Student: The target is the eukaryotic cytochrome c oxidase copper chaperone.

Target sequence: MGNQISQNVEAASTATAKSNEEPKKLKACCACPETKKVRDACIIENGEENCQHLIEAHKKCMRDLGFNI

Starting minibinder: SEAERRARRAAARMARRMPTARFEAYWDPGLRKAIVRVTHPRSVTEAQLDQILGEPLEEIDDLILRGKLLLQFEPQ

This is the structural model for those sequences.
């Protein structure tokens, strides 16, 4: 009897008791982590004035999440 | 500076909420920014840090948004 080791990929019920509340937004510290990392690394290594393109990319990501930046 | 003072206060409050992490706060005169560095267990994600650190982290939100503070998460 060959028994399947197929993955149990199931559309598990999505009836989770996830919050019915408004979606929780991460704080400014933690939103857009990828753009934040590259921006911060650039600022630390090169100074803020040499990183404008990365700063703007992070601002755009943050604005898409609703931050007033 | 006021940013450094607020960063140090927030770091101290965060340290009380999460004793398993280390918190450093200082002023970087070259960048003209406060720095808060959080060294946390690798098992803890940044989203979990947002939740665990709570109001002390929220207190510095404006400094982060205005570019007066850099918050760095580093896994142990």
């Amino acid at each position: 009897m060959g028994n399947q080791i197929s993955q149990n990929v199931e559309a598990a019920s999505t009836a989770t008791a996830k919050s019915n509340e408004e979606p929780k937004k991460l704080k400014a510290c933690c939103a857009c982590p990828e753009t934040k990392k590259v921006r911060d690394a650039c600022i630390i290594e090169n100074g803020e004035e040499n990183c404008q393109h990365l700063i703007e990319a992070h601002k755009k990501c943050m604005r898409d999440l609703g931050f007033n930046i | 500076s006021e940013a450094e003072r607020r960063a140090r206060r927030a770091a101290a409050r965060m340290a009380r909420r999460m004793p398993t992490a280390r918190f450093e706060a200082y002023w970087d005169p070259g960048l003209r920014k406060a720095i808060v560095r959080v060294t946390h267990p690798r098992s803890v994600t940044e989203a979990q840090l947002d939740q665990i650190l709570g109001e002390p982290l929220e207190e510095i939100d404006d400094l982060i948004l205005r570019g007066k503070l850099l918050l760095q998460f580093e896994p142990q």

Tutor: The structures are computed rather than measured, so every effect on binding is a prediction too.

Student: Does the binder mutation L71->K sacrifice binding strength?

Tutor: Yes, a great deal of predicted strength. In strand 3, L71 rests against target C29 and makes a backbone hydrogen bond to target K36. With lysine, no reliable pose emerges, perhaps because a charge suits that nonpolar contact poorly. The starting design remains our template.

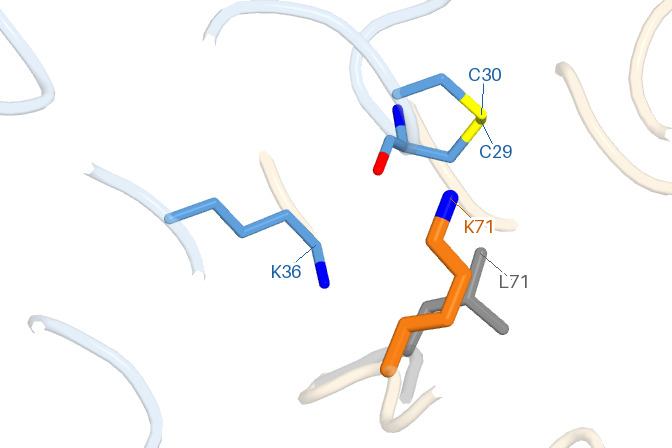
L71->K laid onto the earlier pose near target C29, C30 and K36, with the old side chain gray, the new one orange and target residues blue. Each close-up shows one of several predicted models, with close polar atoms joined by dashes; a bond that most other predictions lack is treated as absent in the text.

Student: How does Q72->E change affinity for the target?

Tutor: It probably raises it. Q72, on strand 3, only grazes target I44. Glutamate forms a salt bridge with target K36, which seems to outweigh lying against the like-charged target D40. This candidate becomes the template.

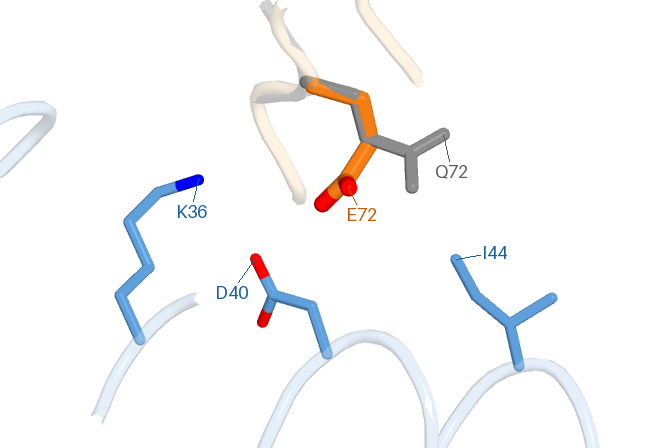
Q72->E with target K36, D40 and I44.

Student: Might L65->I make this a weaker binder?

Tutor: Yes, far weaker in the prediction. L65 in helix 3 touches target A28, and the isoleucine candidate cannot be placed with confidence. Branching nearer the backbone may spoil the fit, although both side chains are hydrophobic.

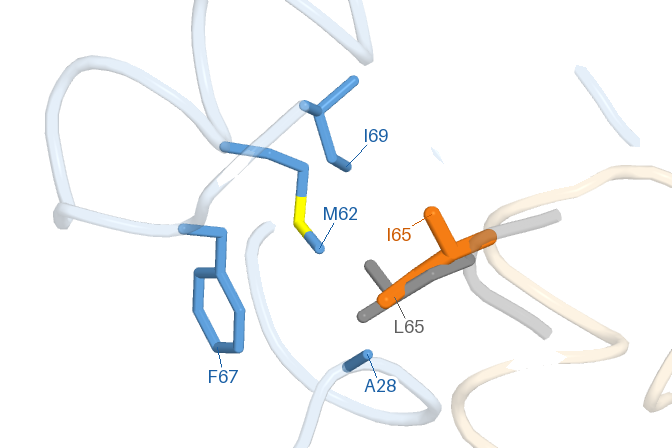
L65->I with target A28, M62, F67 and I69.

Student: Do D50->V and E58->W together sacrifice strength?

Tutor: Yes, the predicted loss is large. D50 in helix 2 contacts target L26, K27 and C30, holding K27 through hydrogen bonds and a salt bridge. E58 in helix 3 also touches that lysine. Removing both acids leaves no dependable pose, though neither mutation can be blamed alone.

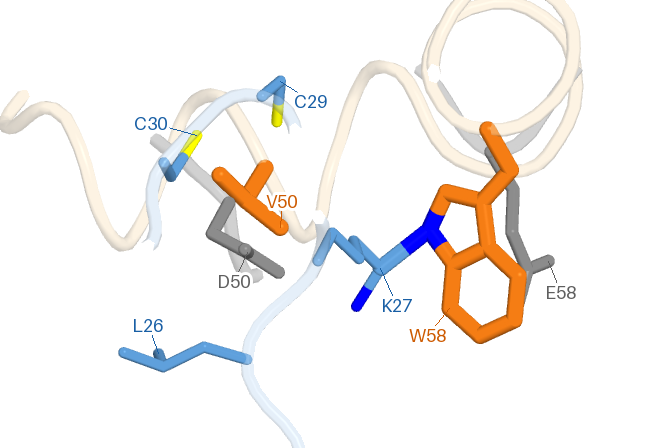
D50->V and E58->W with target L26, K27, C29 and C30.

Student: How does D61->E change affinity?

Tutor: It probably raises it greatly. Both acids at this helix 3 position touch target A28 and hydrogen-bond to its backbone, but binder L65 now also reaches target F67. The longer side chain may let the helix settle better while keeping that bond. This is the new template.

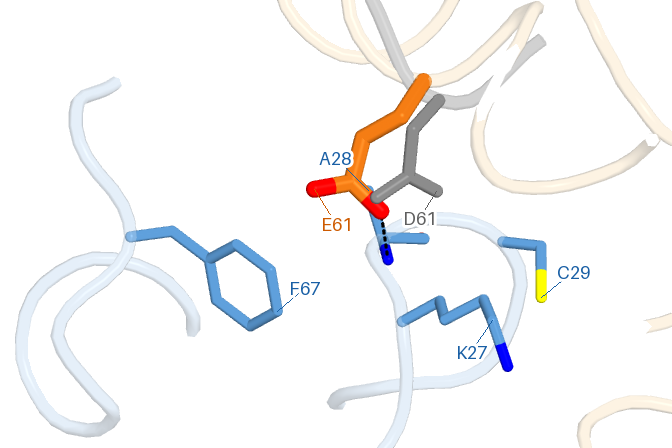
D61->E with target K27, A28, C29 and F67.

Student: I wonder whether G54->Y weakens the binder.

Tutor: Yes, it is predicted to be much weaker. The loop glycine hardly meets target K27, while tyrosine lies against it. However, two hydrogen bonds disappear: from the backbone of binder D50 to target K27, and from binder E61 to target A28. The ring may push that target loop out of position.

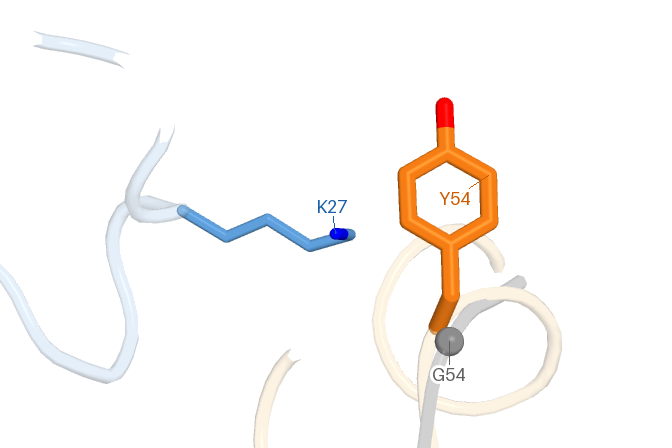
G54->Y with target K27.

Student: Does combining E58->D and E72->V sacrifice strength?

Tutor: No, predicted strength improves. D58 keeps the contact with target K27. In the template, E72 touches target I44 and D40 and no longer bridges to target K36. Valine keeps the I44 contact without putting an acid beside D40, which may help. Binder E46 gains target C30 and P33, and binder K33 settles against target E48, while binder L31 loses target I44. The mutations share the credit, and both enter the template.

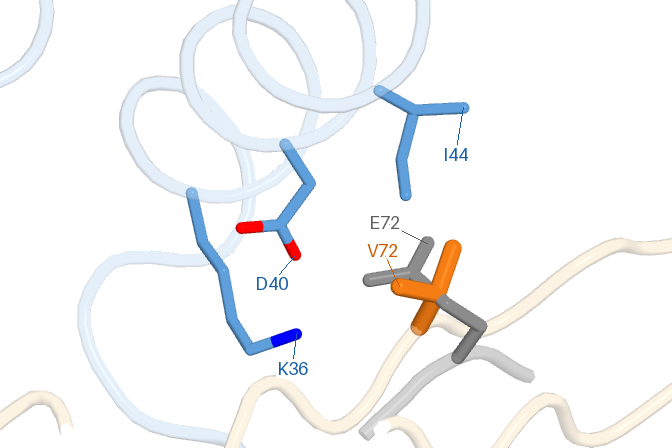
E72->V with target K36, D40 and I44.

Student: What does A47->V do to affinity?

Tutor: It probably leaves it about the same. In helix 2, valine rests on target L26, which alanine only brushes, but binder E46 loses target C30. These changes may cancel, and the template keeps alanine.

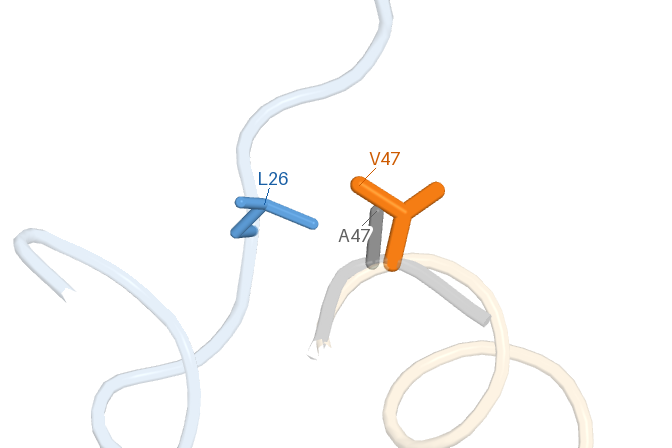
A47->V with target L26.

Student: Can you tell me if V72->Q makes the binder weaker?

Tutor: Yes, much weaker, as modelled. Glutamine trades contact with target I44 for a hydrogen bond to target D40. Binder D50 gains target C29, but binder E46 loses target C30 and P33, and binder L70 loses D40. This isolates valine's advantage over glutamine and suggests that nonpolar contact is worth more here than that hydrogen bond.

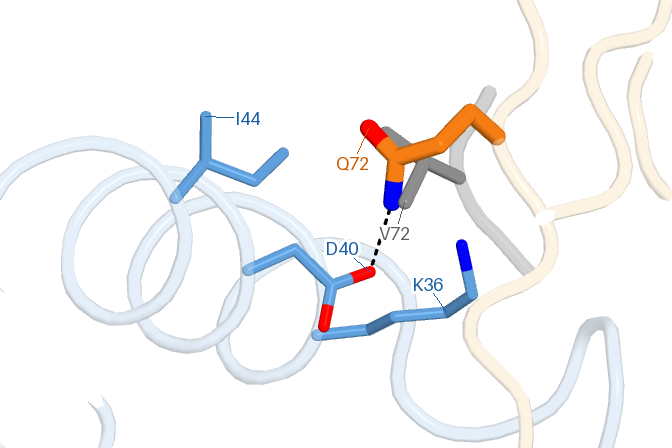
V72->Q with target K36, D40 and I44.

Student: Does E61->I cost binding strength?

Tutor: Yes, the expected cost is large. Isoleucine touches target K27 instead of A28, and its side chain cannot hydrogen-bond. Binder I64 and L65 lose target A28 and F67, respectively. New interactions elsewhere, including a salt bridge from binder D58 to target K27, apparently cannot compensate.

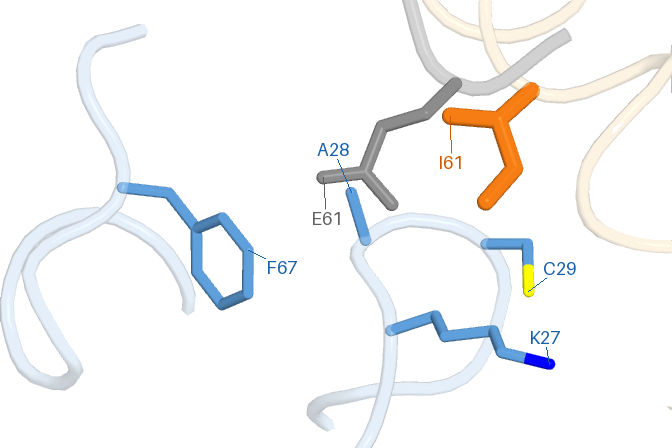
E61->I with target K27, A28, C29 and F67.

Student: How does I64->V affect affinity?

Tutor: It probably lowers it. I64 in helix 3 spans target A28 and C29, whereas the shorter valine reaches only A28. Binder L65 also loses target I69, and binder F73 loses C29, suggesting that the surrounding hydrophobic packing loosens.

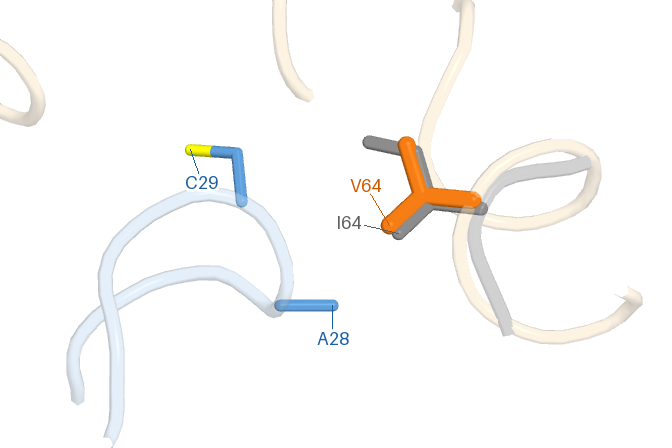
I64->V with target A28 and C29.

Student: Would D50->Y give a weaker binder?

Tutor: Yes, a far weaker one is predicted. Tyrosine still touches target C30 but gives up target L26 and all of aspartate's interactions with target K27. Binder D58 forms a salt bridge to that lysine, which seems a poor substitute.

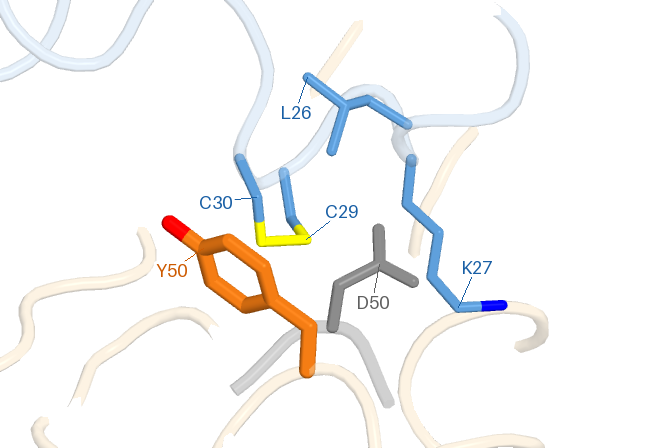
D50->Y with target L26, K27, C29 and C30.

Student: Do E46->D and Q51->R sacrifice strength?

Tutor: No, predicted strength is roughly preserved. Both sit in helix 2. The shorter D46 keeps target P33 but loses target C30. Q51 only skims target K24, and arginine finds no lasting partner. Binder V72 gains target D40. These positions appear tolerant, but neither mutation is carried forward.

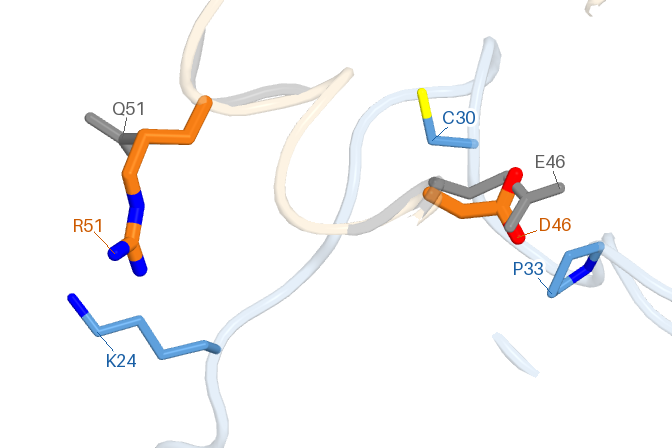
E46->D and Q51->R with target K24, C30 and P33.

Student: How does R37->L change affinity?

Tutor: It probably leaves it about unchanged. R37 in strand 2 scarcely reaches target I44, and leucine makes no consistent contact, so the position looks peripheral. Binder L70 loses target I43 without evident cost. The template stays as it is.

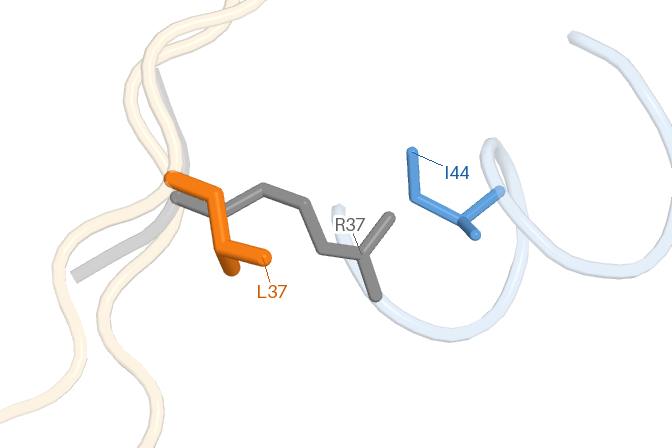
R37->L with target I44.

Student: I wonder if L71->E with F73->V makes a weaker binder.

Tutor: Yes, predicted binding is far weaker. In strand 3, L71 covers target C29, and F73 covers target C29 and C30. Both replacements leave the cysteines. E71 forms a salt bridge with target K36 and a backbone hydrogen bond to target R39, while the V73 backbone bonds to target D40. The strand seems to shift, though the two mutations' effects cannot be separated.

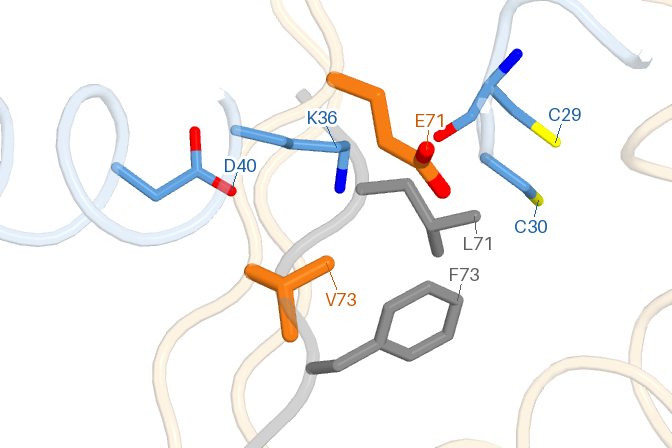
L71->E and F73->V with target C29, C30, K36 and D40.

Student: Does pairing E46->V with E61->L sacrifice strength?

Tutor: Yes, computed strength falls. V46 retains target C30 and P33. L61 moves to target K27 and C29 and loses the hydrogen bond to target A28, from which binder I64 and L65 also separate. The resemblance to E61->I points toward position 61, but this candidate does not isolate it.

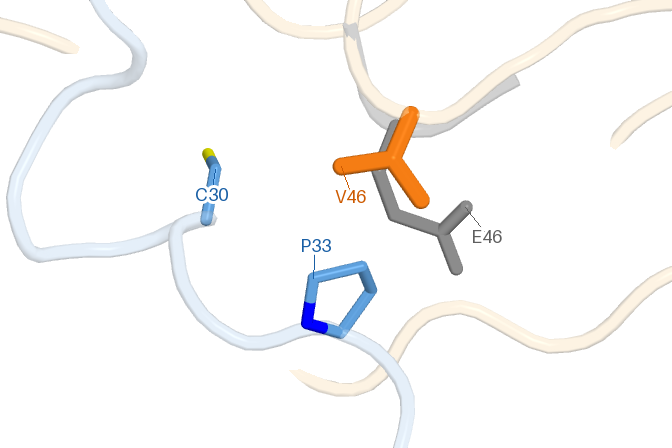
E46->V with target C30 and P33.

Student: What happens to affinity with I64->T?

Tutor: It probably drops sharply. Threonine loses target A28 and only just reaches target C29, while binder L65 loses target I69. Being polar as well as short may explain why it fares worse than valine.

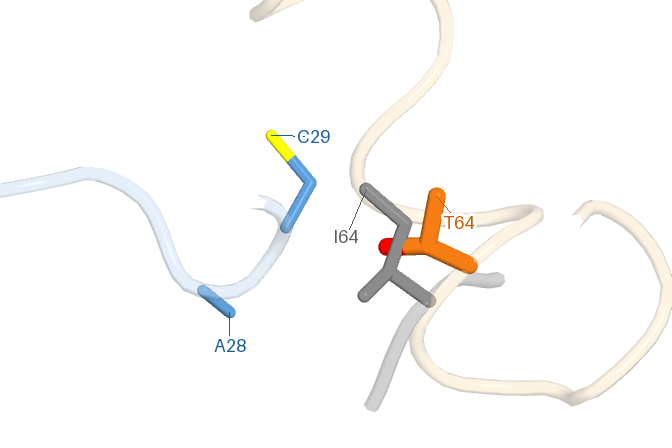
I64->T with target A28 and C29.

Student: Is the binder weaker with D50->Q?

Tutor: Yes, it is expected to be weaker. Glutamine still touches target L26 and K27 and hydrogen-bonds to the backbone of target K25 and K27, but lacks aspartate's salt bridge and its contact with target C30. Binder E61 also loses its bond to target A28. Keeping some hydrogen bonding may soften the loss compared with tyrosine.

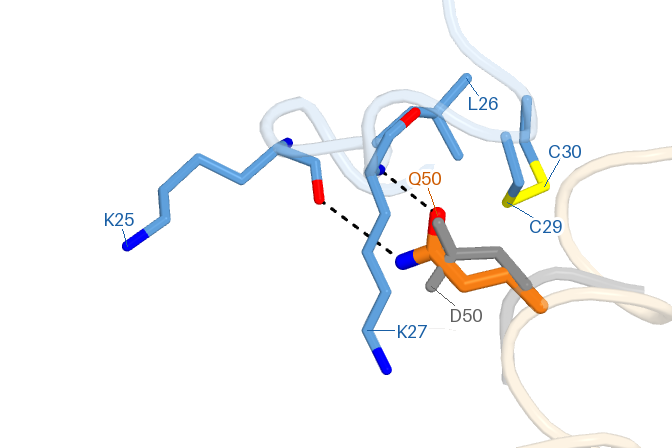
D50->Q with target K25, L26, K27, C29 and C30.

Student: Does D50->G sacrifice binding strength?

Tutor: Yes, severely, according to the prediction. With no side chain, glycine makes only faint contact with target K27 and C30, and it may also destabilize helix 2. Binder D58 again bridges to K27 without rescuing the candidate.

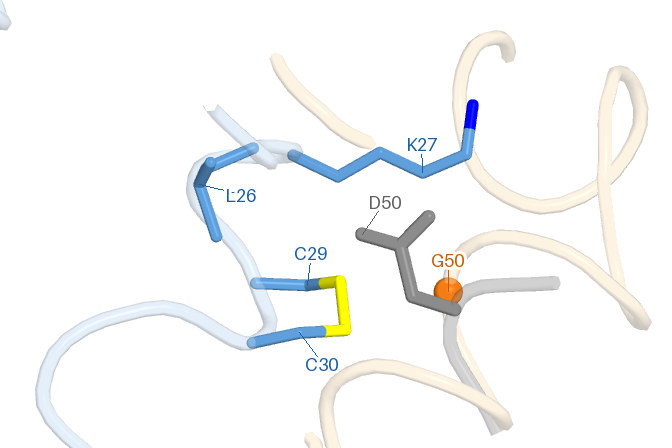
D50->G with target L26, K27, C29 and C30.

Student: Which candidate is best overall?

Tutor: The template carrying E58->D, D61->E and Q72->V, the last reached by way of glutamate. Its predicted binding is far better than the starting design's, and its interface is modelled with confidence.

Final sequence: SEAERRARRAAARMARRMPTARFEAYWDPGLRKAIVRVTHPRSVTEAQLDQILGEPLDEIEDLILRGKLLLVFEPQ

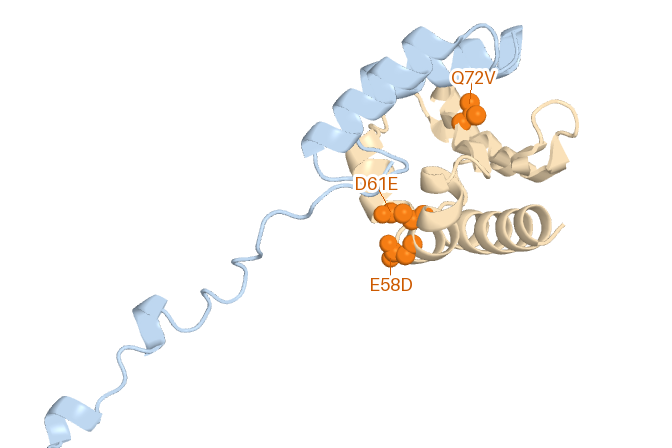
The final complex, with the target pale blue, the binder pale orange and side chains that differ from the start as orange spheres.

Student: What does this target want from a binder?

Tutor: The predictions favor two acidic anchors on the target loop from L26 to C30. Binder D50 pairs with both the charge and the backbone of target K27, and binder E61 hydrogen-bonds to the backbone of target A28, where glutamate does better than aspartate.

Around these anchors, they favor well-fitted hydrophobic side chains. Binder L57, I64, L71 and F73 gather around target C29, and binder L65 meets target A28, F67 and I69. Along the target helix, binder L31, L70 and V72 together cover target I43 and I44, while binder K33 forms a salt bridge with target E48. Binder L31, K33, L57 and L70 are never varied, so their importance is inferred from contacts alone. Binder positions 37, 46, 47 and 51 appear to allow some change.

The predictions argue against replacing either acidic anchor, adding bulk at binder G54, shortening I64 or moving the branch of L65. They also disfavor a charge at binder position 71 and glutamine at 72. A new contact elsewhere seldom seems to repay a loosened hold on the target loop.